Tryptophan rings, a proline and a cysteine offer a binder nonpolar surface to cover, but when lysines and arginines lie beside them, it must do so without stranding those charges away from water. This was the problem posed by a site on the thiol reductase thioredoxin from Halomonadaceae, here paired with an 80-residue minibinder. All structures and effects described were predicted by computation, and none was tested experimentally.

Target sequence: MTIDYTTDEPDRESLRDITGPAVVEFGAPWCPWCQAAQPLIAEAFEGLDDLPYFRIEDGKGRPLGRAFGVKLWPTLIFLRDGEEVARCVRPESAEPLQQALAKIVTSP

Starting binder sequence: QLPFAGYPEEAARFLRSLSGRFAEFRRRGVALVDANPGISSEEAARRANREVFGEDLDENEVEALMAVIEVELARRRAAQ

Predicted starting complex, target first:
Amino acid sequence: MTIDYTTDEPDRESLRDITGPAVVEFGAPWCPWCQAAQPLIAEAFEGLDDLPYFRIEDGKGRPLGRAFGVKLWPTLIFLRDGEEVARCVRPESAEPLQQALAKIVTSP
Amino acid sequence: QLPFAGYPEEAARFLRSLSGRFAEFRRRGVALVDANPGISSEEAARRANREVFGEDLDENEVEALMAVIEVELARRRAAQ
Repeated sequence: MTIDYTTDEPDRESLRDITGPAVVEFGAPWCPWCQAAQPLIAEAFEGLDDLPYFRIEDGKGRPLGRAFGVKLWPTLIFLRDGEEVARCVRPESAEPLQQALAKIVTSP
Repeated sequence: QLPFAGYPEEAARFLRSLSGRFAEFRRRGVALVDANPGISSEEAARRANREVFGEDLDENEVEALMAVIEVELARRRAAQ
């Protein structure tokens, strides 16, 4: 089962230009933690098809993961108006993801 | 903690999905554990990575590659 990570990452400044909520997931398709997390992510993000979501392949020397200080995979960064307000590292259930989503998904 | 804890079929599916250099890495890492009683999964991963990929690992890569070896070892123990 292959996770659709892009190696063509946006730069940090492009993410700052996004108004409202966005999520960035860092990982790798061969990473077992990343594969195991996918059903939990799908559960937590159900019904949020309009939420900007970036699935970024991380690795040695890759600048976006370094800009967010990513140390472990998967790491999900929850952005509000382009700035990080929460993160989840190696989620073990949908609940921490839902809690982080609540911090960025609000009425205008 | 292990990825796929309590989900052995998902663990097996993940292991079957590995190909190329990652399948070679898995085989070599497990072989190092078999040949070296007491070796940690971290040390086995670092040695297998040098042999298969020829590159230094960063922390993210070490953690993920350790987990590949650990998932296979856990599956082998459950099959015994």

In the starting model, binder Pro3 and Phe4, in the N-terminal loop, and Phe14, in helix 1, gathered around target Pro32, while Phe22 of helix 2 met target Trp30. Binder helix 4 lay across target Trp30, Cys31, Pro32, Trp33 and Trp73, with its Glu63 paired to target Arg90. Each mutant was made from and compared with the running best, initially this design.

Modelling Pro3Ile + Phe14Leu suggested much poorer binding to the target. Binder Pro3 had rested on target Pro32 and Trp33, and Phe14 on target Trp30, Pro32 and Gln35. The mutant could not be placed reliably, so its contacts were unknown. A looser loop and the loss of an aromatic face could each have contributed. The starting design was kept.

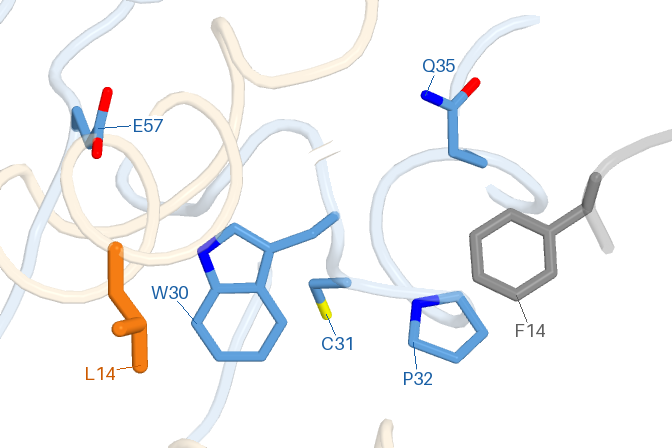
Phe14Leu overlaid on the earlier pose, with the old side chain in gray, the new one in orange and target residues, including Trp30, Pro32 and Gln35, in blue. Here and below, any dashes link polar atoms that lie close in one sampled model; the text counts only contacts that most of the models share.

The predicted effect of Pro3Ile + Asn60Ser + Leu65Glu on affinity was strongly detrimental. In binder helix 4, Asn60 had hydrogen-bonded to the backbone of target Val70 and Lys71, and Leu65 had leaned on target Trp30. No dependable complex emerged. Serine may have been too short for those bonds, or glutamate poorly suited to the indole ring, but neither effect was separable from the loss of Pro3.

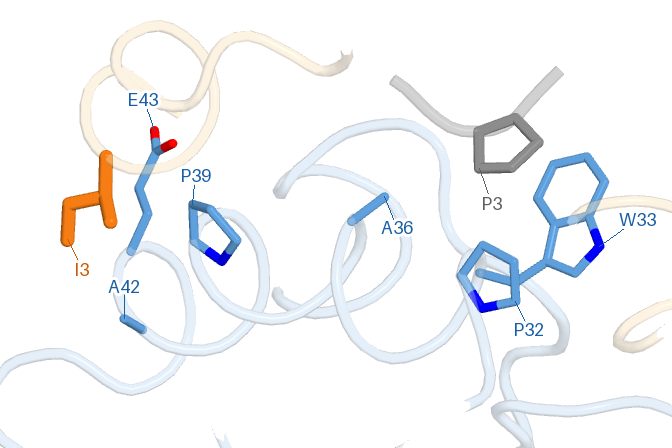
Pro3Ile overlaid on the earlier pose, near target Pro32, Trp33 and Ala36.

Taken as a set, Arg21Pro + Phe22Met + Glu63Asp appeared to favor binding in the model. In binder helix 2, position 21 made no steady target contact before or after, and Met22 took over the contact with target Trp30. In helix 4, Asp63 kept the salt bridge to target Arg90 and the packing on Leu72, and also met Trp33. The shorter acid may have fitted this corner more closely, although no replacement was isolated.

Elsewhere, binder Gln1 gained a backbone hydrogen bond to target Trp33, Ser17 a hydrogen bond to target Gln35, and Val68 a contact with target Trp30. Binder Phe4 and Asn60 left target Gln35 and Trp73, respectively. This mutant became the running best.

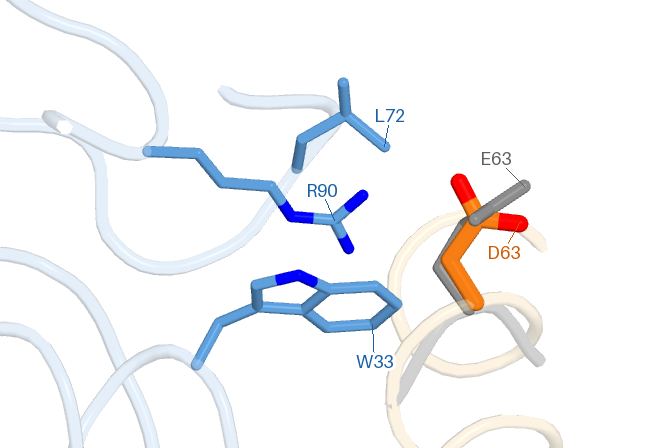
Glu63Asp with target Trp33, Leu72 and Arg90.

Where Leu18Val was made, the computed affinity fell sharply. Leu18, in the binder loop after helix 1, had reached target Trp30, whereas valine made no steady contact. The new hydrogen bonds of binder Gln1 and Ser17 disappeared, as did the packing of Asp63 on target Trp33. Since both side chains are hydrophobic, leucine's reach and shape were probably what mattered.

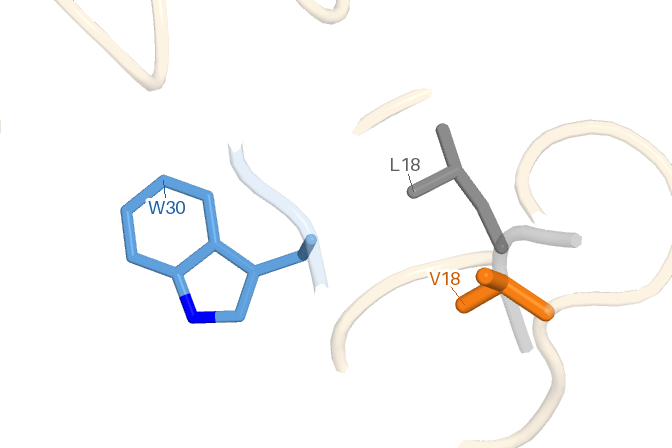
Leu18Val beside target Trp30.

The Pro3Met + Asn60Trp mutant's predicted affinity, compared with that of the running best, was much lower. Binder Met3 retained target Trp33 but lost Pro32. Trp60 spread over target Gly59, Arg66 and Lys71, where asparagine had touched only Lys71. Binder Asp58 and Glu59 formed salt bridges with target Lys60 and Lys71, respectively, while the Gln1 hydrogen bond was lost. Added contacts along the charged edge apparently did not offset the disturbed loop or the cost of accommodating tryptophan.

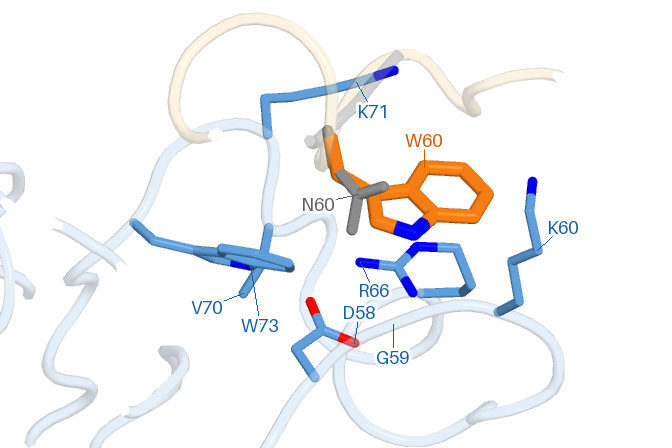
Asn60Trp among target residues including Gly59, Arg66 and Lys71.

Modelling Phe14Leu alone suggested poorer binding. From binder helix 1, leucine still touched target Pro32 and Gln35 but no longer reached Trp30, and binder Ser17 lost its hydrogen bond to Gln35. The broad phenyl ring seemed to fill this space better than a smaller, branched side chain.

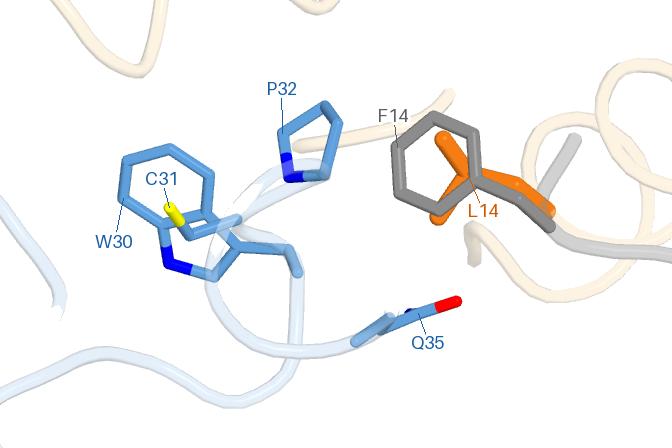
Phe14Leu with target Trp30, Cys31, Pro32 and Gln35.

The expected effect of Asp63Met on affinity was detrimental. Methionine in binder helix 4 preserved the contact with target Leu72 but gave up both Trp33 and the Arg90 salt bridge. Binder Asn60 regained target Trp73, while Asp58 and Val68 parted from target Lys60 and Trp30, respectively. The result was consistent with a need for negative charge opposite the arginine, which nonpolar packing could not meet.

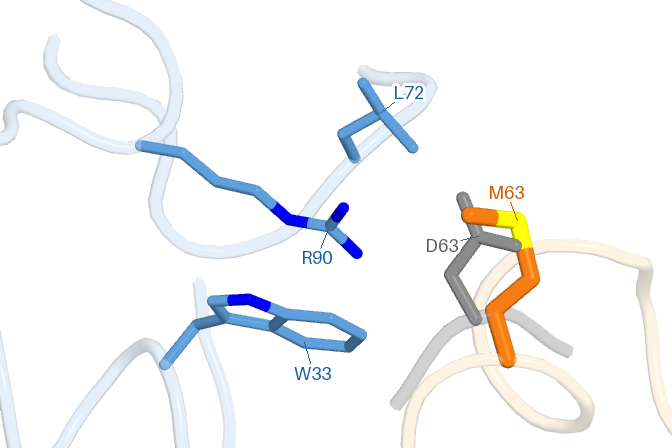
Asp63Met with target Trp33, Leu72 and Arg90.

Taken together, Met22Glu + Leu65Pro were predicted to disfavor binding strongly. Both original binder residues, in helices 2 and 4, had lain against target Trp30, and the mutant had no trustworthy bound arrangement. A carboxylate beside the indole could have been costly to desolvate, and proline, which lacks a backbone amide hydrogen, could have disrupted helix 4.

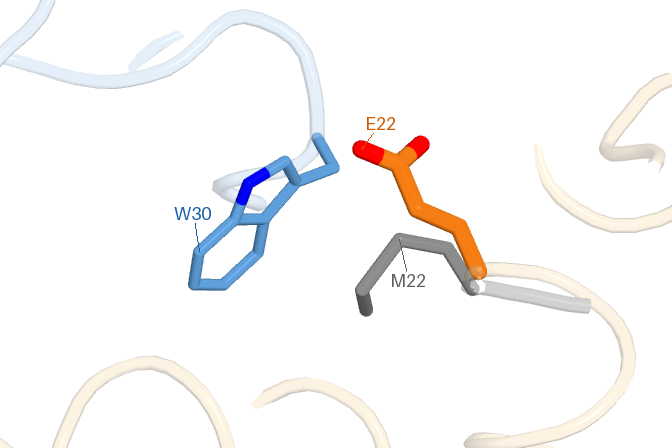
Met22Glu overlaid on the earlier pose, beside target Trp30.

Where Phe4Leu was made, the modelled affinity slipped. In the binder's N-terminal loop, phenylalanine had spanned target Pro32 and Ala36, but leucine held only Ala36. The hydrogen bonds of binder Gln1 and Ser17 also went, along with the packing of Asp63 on target Trp33. Aromatic rings often stack well on proline, and that pairing may have steadied the neighboring contacts.

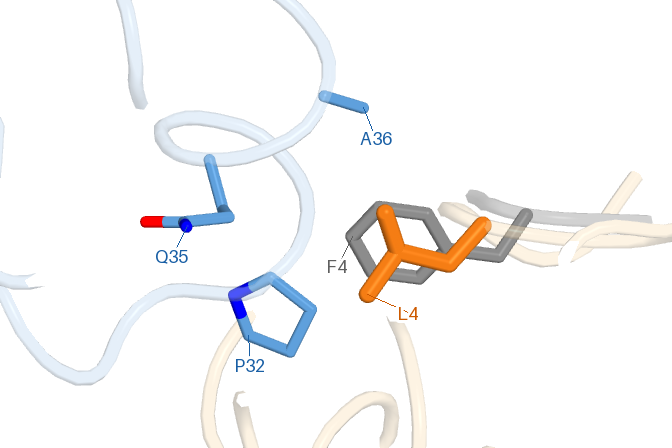
Phe4Leu with target Pro32, Gln35 and Ala36.

For Asn49His + Phe53Arg + Leu65Lys, predicted affinity was far below that of the running best. Binder positions 49 and 53, in helix 3, had no steady target contact in either form, and Lys65 lay on target Trp30 as leucine had. Only the hydrogen bond from binder Ser17 to target Gln35 was lost, so the contacts did little to explain so large a decline. An effect on the binder's own fold was possible.

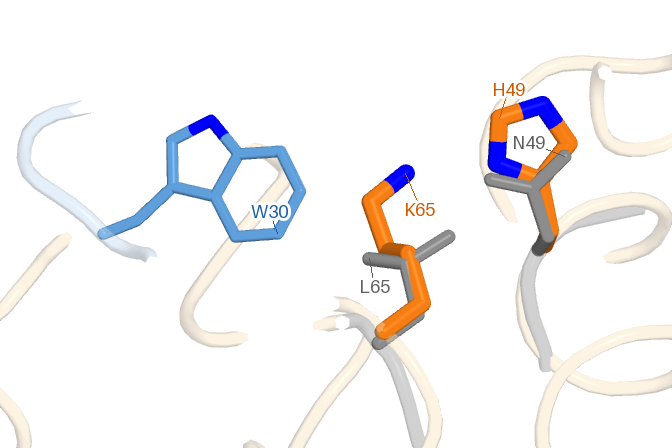
Leu65Lys and Asn49His, shown with target Trp30.

Modelling Pro21Arg + Leu65Lys suggested better binding to the target. The restored arginine in binder helix 2 made no steady target contact, and Lys65 in helix 4 kept the contact with target Trp30, leaving the gain unexplained by contacts. Lysine can lay its methylenes on an indole while its charge stays solvated, and removing proline may have benefited helix 2. This mutant became the running best. Its tolerance of Lys65 also cast suspicion on the helix 3 replacements in the preceding mutant.

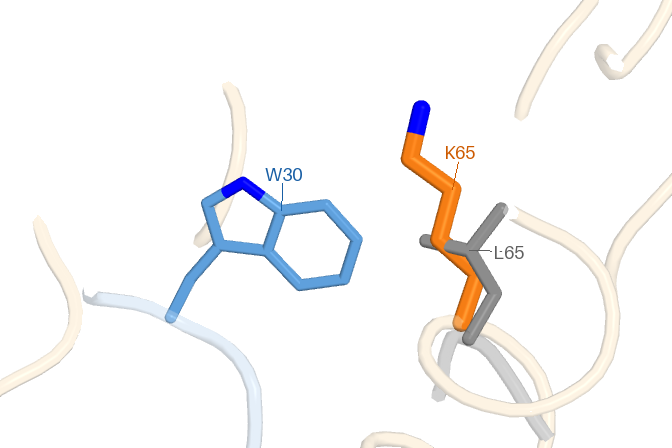
Leu65Lys beside target Trp30.

The computed effect of Pro3Tyr + Asp58Gln + Ala64Tyr on affinity was severely detrimental. Ala64, in binder helix 4, had nestled against target Trp30, Cys31 and Trp73. Of the binder's loop residues, Asp58 had touched target Lys60, and Pro3 target Pro32 and Trp33. The mutant's placement was uncertain. Tyrosine plausibly overfilled the alanine's space, although either loop replacement could also have hurt.

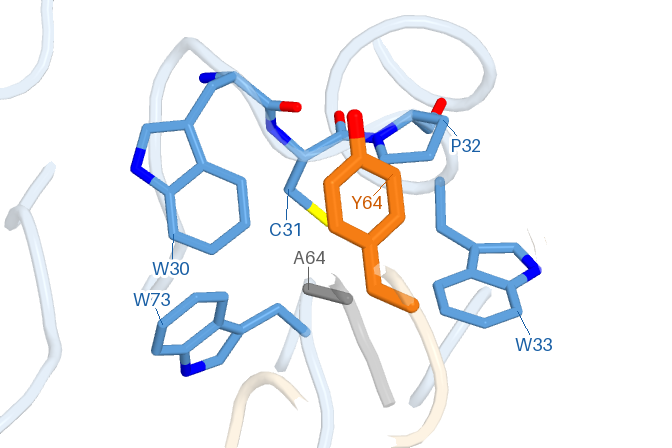
Ala64Tyr overlaid on the earlier pose, among target residues including Trp30, Cys31 and Trp73.

Taken as a group, Gln1Trp + Asp58Ser + Ala64Met appeared in the model to disfavor binding heavily. Binder Gln1 had made a backbone hydrogen bond to target Trp33, and the other replacements again altered the residues facing target Lys60 and the surface around Cys31. No credible pose was obtained. Crowding at binder position 64, even by a flexible side chain, was a reasonable but unisolated explanation.

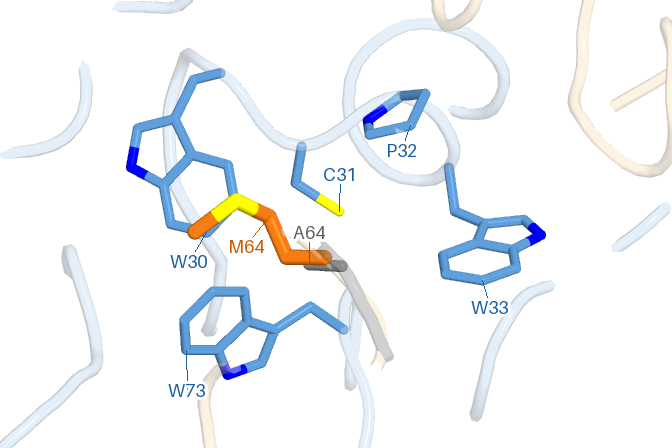
Ala64Met overlaid on the earlier pose, near target Trp30, Cys31 and Trp73.

Where Lys65Ala + Ala67Val was introduced, the expected affinity dropped steeply. In binder helix 4, Lys65 had covered part of target Trp30, and Ala67 had sat against target Pro32 and Trp33. The new contacts could not be assigned with confidence. Trimming the lysine may have uncovered the indole, while valine, bulkier than alanine and less suited to a helix, may have prevented a close approach.

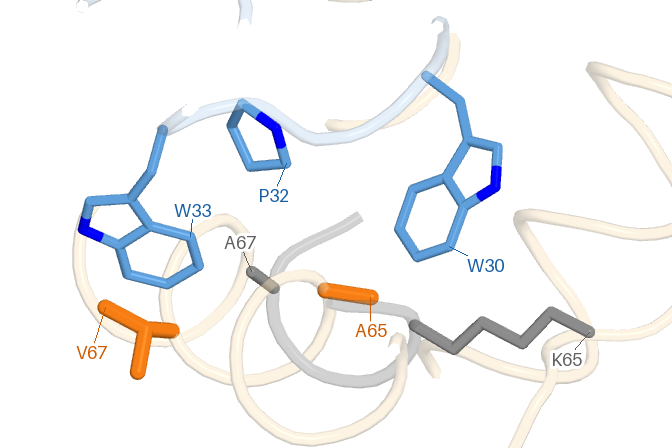
Ala67Val and Lys65Ala with target Trp30, Pro32 and Trp33.

The Phe4Leu + Phe14His + Glu55Asp mutant's computed affinity was lower than that of the running best. The binder shifted on the target: Leu4 made no steady contact, and His14 left target Trp30, Pro32 and Gln35 to touch Thr7 and hydrogen-bond to Glu57. Binder Pro3 lost target Pro32 and Trp33, although loop residue Asp55 maintained the salt bridge to target Lys60. Removing both phenyl rings probably loosened the hold around Pro32.

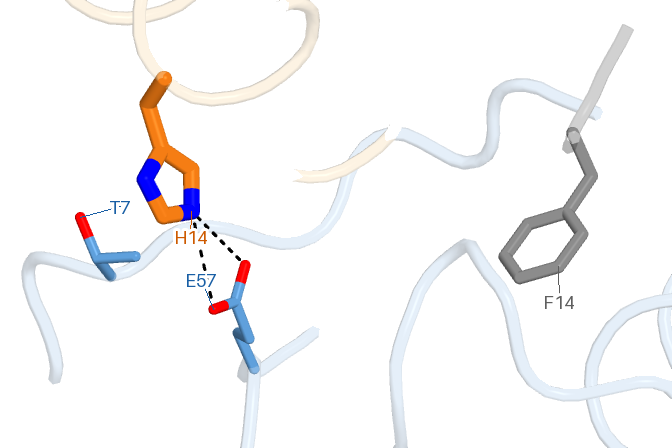
Phe14His with target Thr7 and Glu57, the old binder overlaid on the new pose.

Modelling Gln1Tyr suggested poorer binding. At the binder's N-terminus, the backbone hydrogen bond to target Trp33 gave way to packing on Trp33 and Glu92. Meanwhile, binder Asp63 lost target Leu72, and Val68 lost target Trp30. Accommodating the ring may have come at the expense of how helix 4 was seated.

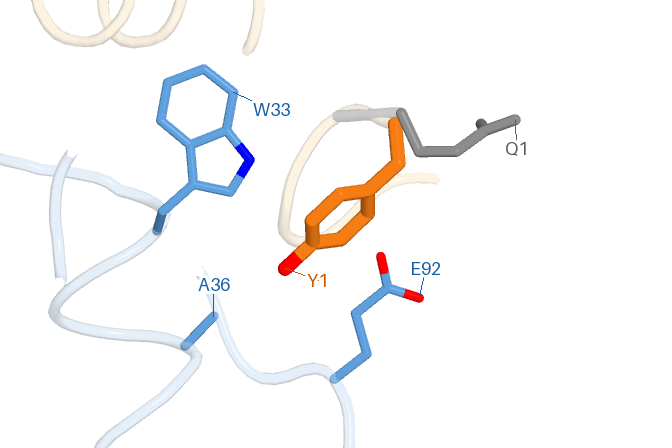
Gln1Tyr with target Trp33, Ala36 and Glu92.

The predicted effect of Ser17Val on affinity was beneficial. Serine in binder helix 1 had hydrogen-bonded to target Gln35, whereas valine only grazed target Met1. Binder Phe4 regained target Gln35, and Asn60 formed a hydrogen bond to target Arg66. Against this, binder Gln1 lost its hydrogen bond, and Phe14 and Asp63 stopped packing on target Trp30 and Trp33, respectively. Valine's own contact hardly explained the gain, which may have reflected a small resettling of the interface. This mutant became the running best.

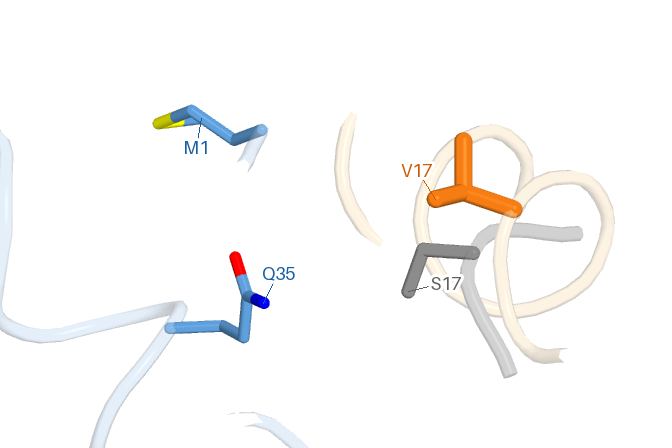
Ser17Val with target Met1 and Gln35.

Taken together, Leu2Phe + Phe4Trp + Lys65Met were computed to disfavor binding greatly. In the binder's N-terminal loop, Leu2 had only brushed target Trp33, while Phe4 had fitted against target Pro32, Gln35 and Ala36. Binder Lys65 had rested on target Trp30. No reliable complex was found. The larger rings may have crowded the loop, but removing the charge at position 65 could also have mattered.

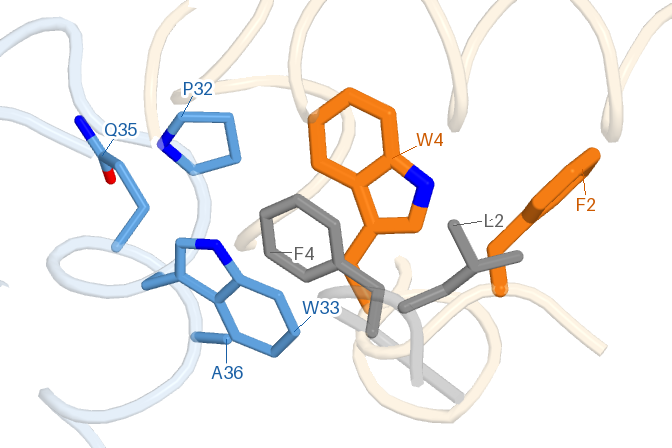
Phe4Trp and Leu2Phe overlaid on the earlier pose, with target Pro32, Trp33, Gln35 and Ala36.

Where Pro3Ile + Glu61Trp + Lys65Ile was introduced, the predicted affinity fell a long way. Binder Pro3 had met target Pro32 and Trp33; in helix 4, Glu61 had lain along target Trp30 and Trp73, with Lys65 also on Trp30. The mutant's position could not be established. Bulky nonpolar groups may have fitted less well than the flexible charged ones, though the loss of proline again confounded the reading. The Ser17Val mutant remained the running best.

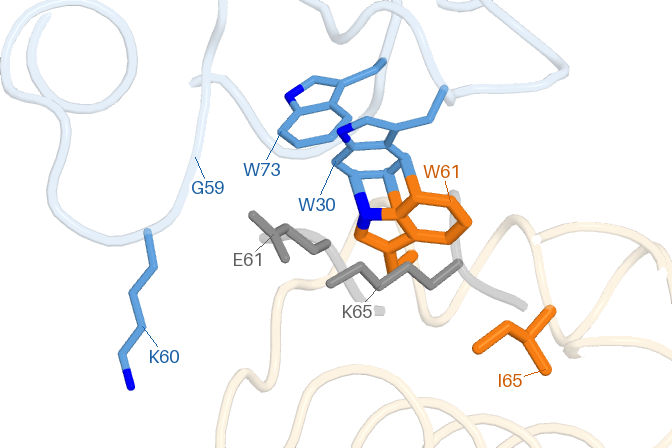
Glu61Trp and Lys65Ile, shown with target Trp30, Gly59, Lys60 and Trp73.

The best design overall differed from the start by Ser17Val + Phe22Met + Glu63Asp + Leu65Lys, position 21 having returned to arginine. It was predicted to bind far better than the starting design, and its interface was modelled with confidence.

Final binder sequence: QLPFAGYPEEAARFLRVLSGRMAEFRRRGVALVDANPGISSEEAARRANREVFGEDLDENEVDAKMAVIEVELARRRAAQ

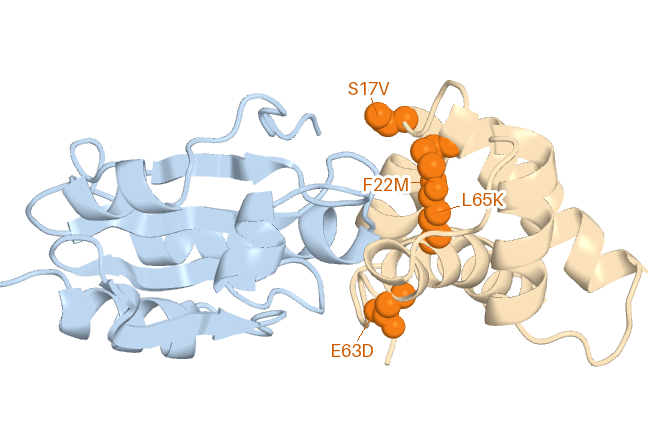
The whole final complex, with the target in pale blue, the binder in pale orange and the side chains that differ from the start as orange spheres.

Overall, the predictions favored a closely fitted cover over target Trp30, Pro32 and Trp33. On the binder, phenylalanine was preferred to leucine at positions 4 and 14, around target Pro32, and leucine was much preferred to valine at position 18, against target Trp30. Binder Met22, Glu61, Lys65 and Val68 completed the packing on that tryptophan, and Val71 added to the cover of Pro32. Every favored design also kept Pro3 and the small Ala64 and Ala67, although these were replaced only in combinations.

At the charged edge, the predictions favored an acid at binder position 63, where aspartate finally paired with target Arg90 and hydrogen-bonded to target Trp33. Binder Glu55 and Asn60 supplied polar partners for target Lys60 and Arg66, while binder position 17 did better with valine than with a hydrogen-bonding serine. The models argued against shrinking binder residues 4, 14 and 18, exchanging the acid at 63 for a nonpolar side chain, or placing tyrosine at position 1. Less directly, they argued against enlarging the two alanines, putting proline into helix 4, or altering binder Asn49 and Phe53 in helix 3.